# Recognition of ClpS by a Helical Minibinder

The target was ClpS, the ATP-dependent Clp protease adapter protein of Nitrosomonas eutropha.

Target sequence: MAANNRNPESVIEKGKTRLTPPPLYKVILINDDFTPMDFVVKVLRHFFFMDEEMATRIMLKIHTEGAGICGTYPGDIAATKVQQVNEFSKQNQHPLMCVMEKE

Starting binder, 83 residues: DEVSKEELKKKKKMLKVIKQKIKIAVDLYQEKGSDDLKEIALKMIAIKREVKRNINSMSLEEFEKAFEEVKELFKESIEVAKQ

The site on ClpS combined a helical surface (Met37, Thr56, Arg57, Met59, Leu60, Lys61, His63 and Thr64) with a loop running from Asn31 to Pro36. The binder's first helix lay against target Arg57, Leu60 and Thr64, while its second ran from target Thr56 past Met37 and His63 to the loop.

All structures and binding outcomes described here were computed, and none was measured. Each trial made substitutions in the binder, starting from the best design so far and being judged against it.

## The second helix and its neighbours

Trial 1 combined I22T, G33W, L42M and R49Y, and predicted affinity fell sharply. Binder Arg49 had hydrogen-bonded to the backbone of target Asp32, Asp33 and Thr35, whereas the other three residues only grazed ClpS. Tyrosine probably could not reproduce those bonds, but no reliable binding geometry emerged, and no single substitution could be blamed.

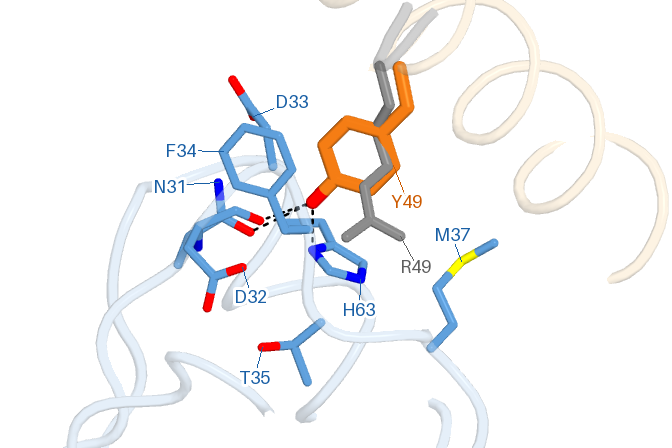
R49Y beside target Asp32, Asp33, Thr35 and His63, with the old side chain gray, the new one orange and target residues blue. In every panel, a dashed line is a polar contact in that particular model; the description keeps to bonds found in a majority of the models.

In trial 2, L42F was predicted to be slightly helpful and was carried forward. Leucine had only brushed target Met37, Met59 and Leu60; phenylalanine rested against these and Thr56. The larger ring apparently reached this mostly nonpolar patch better, although binder Arg49 lost its bond to the target Asp33 backbone.

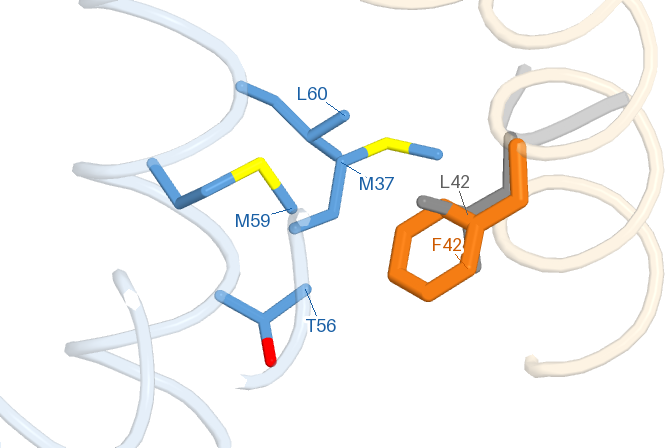
L42F among target Met37, Thr56, Met59 and Leu60.

Y29L with F42H, in trial 3, greatly reduced predicted binding. Binder Tyr29 had lain against target Thr56, Arg57 and Leu60, adjoining the patch covered by binder Phe42. Shrinking one side chain and making the other more polar may have undone this packing, though the binder could no longer be placed with confidence.

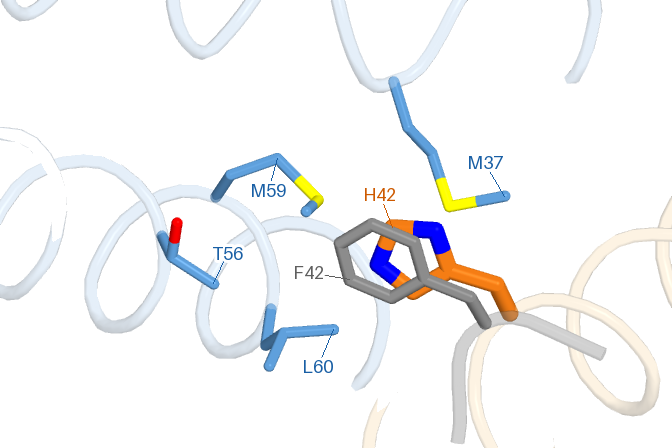
F42H with target Met37, Thr56, Met59 and Leu60.

Trial 4 introduced F42L, I45H, R49T and K52R, and underperformed badly in silico. Binder Ile45 had supplied nonpolar contact with target Met37 and His63, and binder Lys52 a salt bridge to target Asp33. With so much of the second helix changed and no dependable complex to inspect, the cause remained unresolved.

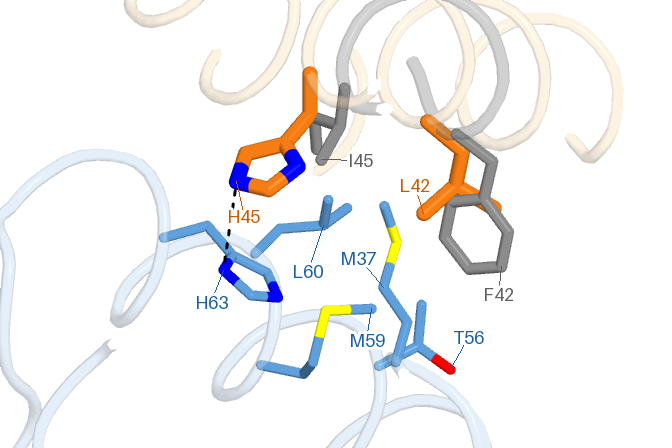
F42L and I45H facing target Met37, Met59, Leu60 and His63.

## The first helix and the target loop

K19L, in trial 5, left predicted binding essentially unchanged and was not retained. Neither side chain at this first-helix position made lasting contact with ClpS. Contacts shifted elsewhere without net benefit: binder Lys23 gained a salt bridge to target Glu65, for example, while binder Phe42 left target Met37.

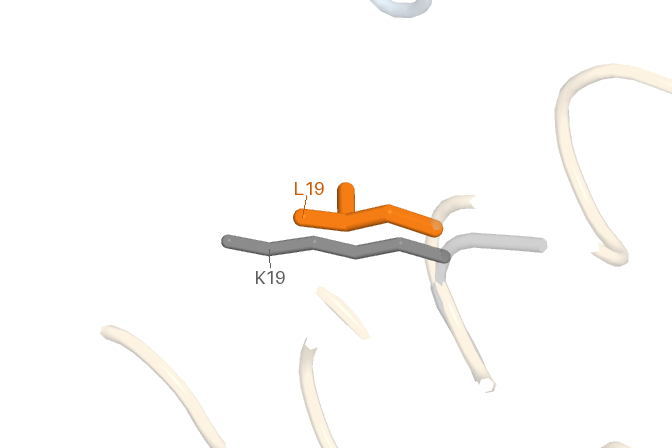
K19L, with no target residue near enough to be drawn.

Trial 6 paired Q30M with R49Q; predicted affinity rose, and both were kept. Binder Met30 preserved the packing and its own backbone hydrogen bond with target Arg57, giving up glutamine's side-chain bonds. Binder Gln49 still bonded to the backbone of target Thr35 and now leaned on His63, but left Asp32 and Asp33. Losing hydrogen bonds was thus compatible with improvement, though either substitution might have been responsible.

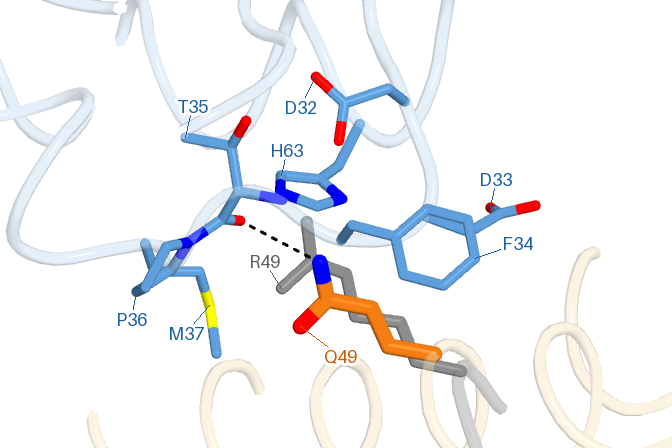
R49Q near target Asp32, Asp33, Thr35 and His63.

With D1N, M30F, Q49M and R53Q, the design of trial 7 was expected to be a stronger binder and became the best design so far. Binder residue 1 made no lasting contact, while the ring at 30 reached target Leu60 as well as Arg57. Methionine at 49 traded the bond to target Thr35 for packing against Asp33, Phe34 and His63. Glutamine at 53 retained the bond to the target Asp33 backbone and the contact with Phe34. Binder Lys48, itself unchanged, gained a salt bridge to target Asp33 and a hydrogen bond to His63. This trial alone could not apportion the credit.

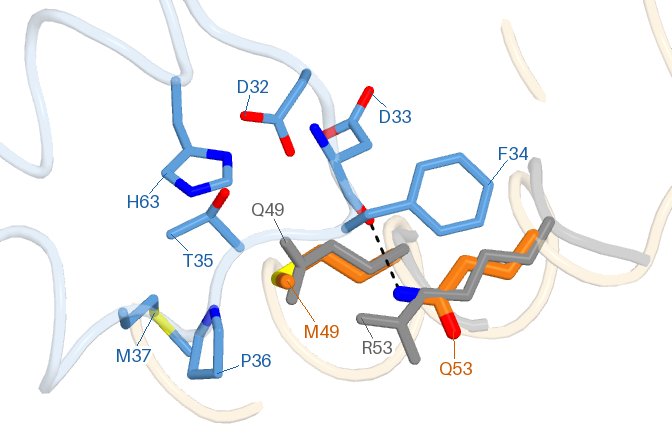
Q49M and R53Q beside target Asp33, Phe34, Thr35 and His63.

## The helical surface and positions outside the interface

Trial 8 made F30M, F42I, V51L and Q53R, a set predicted to be harmless but not adopted. Binder Met30 touched target Lys61 in place of Leu60, and binder Ile42 met target Met37 in place of Thr56, Met59 and Leu60. Arginine at 53 added a bond to the target Phe34 backbone, while binder position 51 stayed outside the interface. Gains and losses may have cancelled.

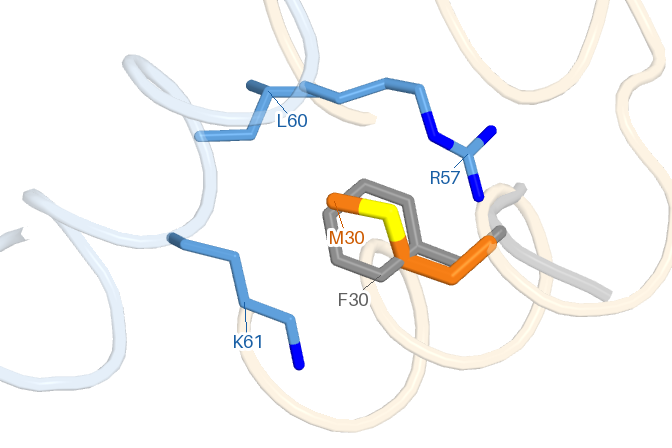
F30M against target Arg57, Leu60 and Lys61.

V17T, Q20E, K21M and E69K reduced predicted binding in trial 9. None of these positions, in the first and third helices, engaged ClpS steadily before or after, so the contacts did not explain the loss.

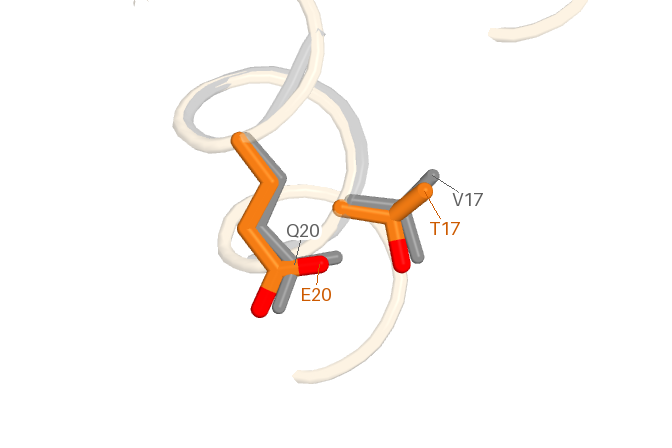
V17T and Q20E, with no target residue within drawing distance.

In trial 10, V26Y and Q53N were predicted to be very harmful. Binder Val26 had nestled against target Leu60 and Thr64, where tyrosine may have been too bulky. Asparagine at 53 may also have been too short to reach the target Asp33 backbone. No trustworthy arrangement of the complex was available to distinguish these possibilities.

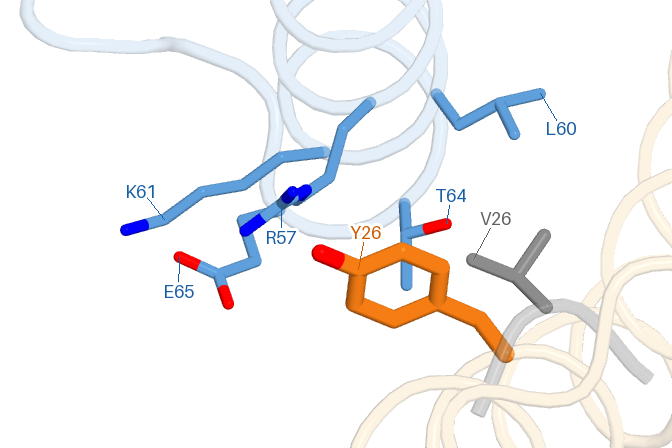
V26Y near target Leu60, Lys61 and Thr64.

Trial 11 combined K23Q and F42L; predicted affinity held about level, and neither was kept. Glutamine at 23 touched target Thr64 as lysine had. Leucine at 42 again only skimmed its patch, while binder Tyr29 gained contact with target Arg57. This was consistent with phenylalanine's advantage being small.

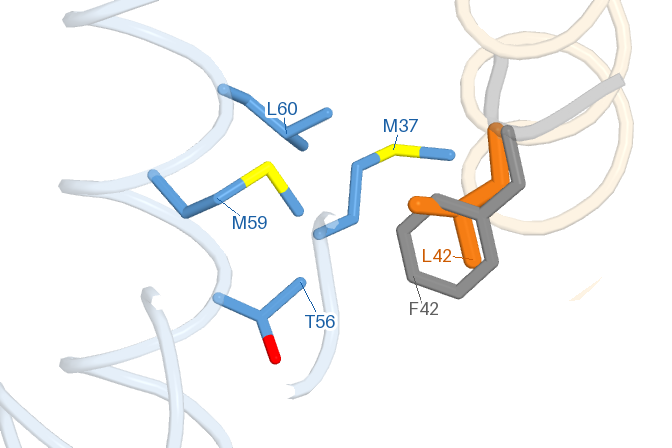
F42L opposite target Met37, Thr56, Met59 and Leu60.

## Around target Asp33 and Arg57

M49K alone, in trial 12, made predicted affinity fall steeply. Lysine still touched target Asp33 and bonded to the Thr35 backbone, but lacked methionine's packing against Phe34 and His63. Neighbouring binder Lys48 also lost its salt bridge to target Asp33 and its hydrogen bonds to His63. A positive charge might seem suited to an acidic loop, yet methionine apparently fitted better and let Lys48 supply the charge. Those Lys48 contacts had also been absent with arginine or glutamine at 49.

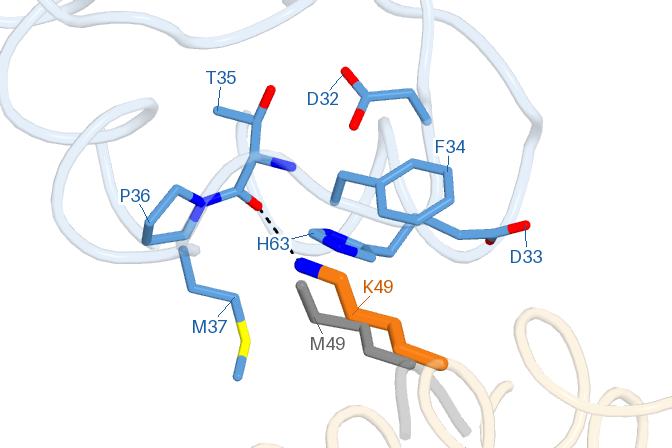
M49K beside target Asp33, Phe34, Thr35 and His63.

Trial 13 applied F30M and Q53R, with predicted binding about unchanged and the best design so far retained. As in trial 8, binder Met30 lay against target Arg57 and Lys61, and binder Arg53 bonded to the backbone of target Asp33 and Phe34. Reversing these two substitutions of trial 7 cost little, and binder residue 1 lay outside the interface, so Q49M was the likeliest source of that earlier gain.

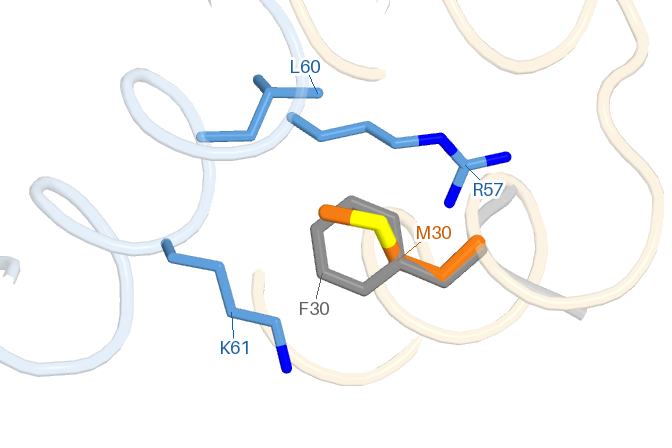
F30M alongside target Arg57, Leu60 and Lys61.

F30W, in trial 14, was expected to give a weaker binder. Tryptophan contacted target Arg57 and Lys61 and left Leu60, but methionine had done likewise without evident penalty. The ring's bulk may have been the difference. Binder Lys23 also came near the like-charged target Lys61, and new salt bridges, from binder Lys23 and Asp27 to target Glu65 and Lys61 respectively, did not offset the loss.

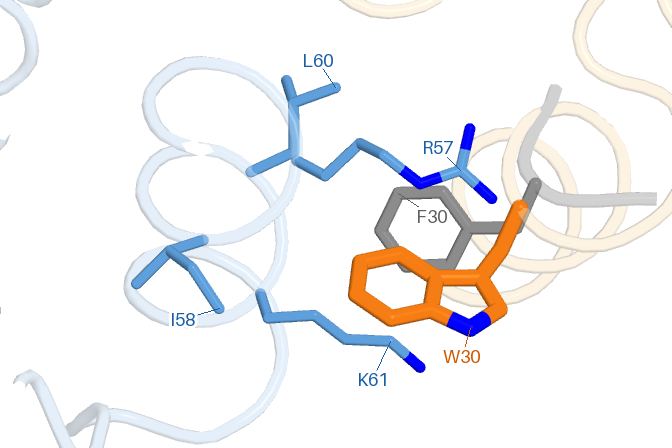
F30W with target Arg57, Ile58, Leu60 and Lys61.

## Around target Leu60 and His63

Trial 15, A25N with F42L, underperformed by a wide margin in silico. Binder position 25 had no lasting target contact with either side chain, and leucine at 42 only brushed target Met37 and Leu60. The binder shifted, its Phe30 leaving target Leu60 and its Lys48 losing the salt bridge to target Asp33. Since F42L had been tolerated in trial 11, suspicion fell on asparagine, a poor helix former that may have disturbed the first helix.

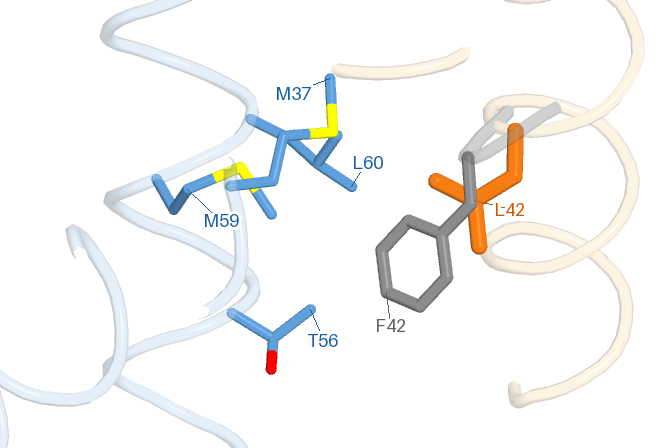
F42L near target Met37, Thr56, Met59 and Leu60.

In trial 16, G33W, K48Y, M49N and Q53L severely reduced predicted binding. Binder Gly33 had made no steady contact, but the other three residues had together held target Asp33, Phe34 and His63. Removing their charge, packing and hydrogen bonds at once plausibly released the loop, although no credible bound structure was obtained to confirm this.

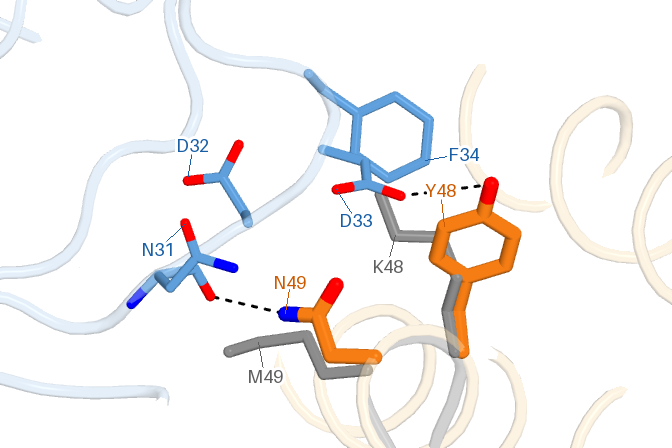
M49N and K48Y near target Asn31, Asp32, Asp33 and Phe34, with the old binder laid onto the new pose.

## What the ClpS surface asks of a binder

The best design overall came from trial 7. It differed from the start by D1N, Q30F, L42F, R49M and R53Q, had a confidently modelled interface, and was expected to be a far stronger binder.

Final sequence: NEVSKEELKKKKKMLKVIKQKIKIAVDLYFEKGSDDLKEIAFKMIAIKMEVKQNINSMSLEEFEKAFEEVKELFKESIEVAKQ

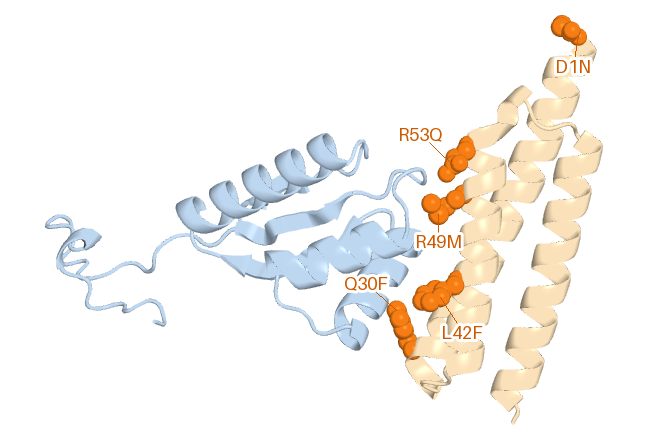
The final complex, with ClpS pale blue, the binder pale orange and side chains that differ from the start as orange spheres.

At the target loop, the predictions favored methionine at binder position 49, lying across target Asp33, Phe34 and His63. Around it, binder Lys48 and Lys52 paired with target Asp33, and glutamine or arginine at 53 donated hydrogen bonds to the loop backbone.

On the helical surface, they favored largely nonpolar side chains: binder Val26, Tyr29, Phe30 and Phe42 around target Leu60, and binder Ile45 against target Met37 and His63. Methionine also appeared to serve at 30, and phenylalanine at 42 held only a slight edge over leucine.

The clearest things to avoid were lysine at 49 and, less severely, tryptophan at 30. Combined substitutions argued more tentatively against bulk at 26, histidine at 42 or 45, and asparagine at 25, and showed that even changes outside the interface could lower predicted affinity.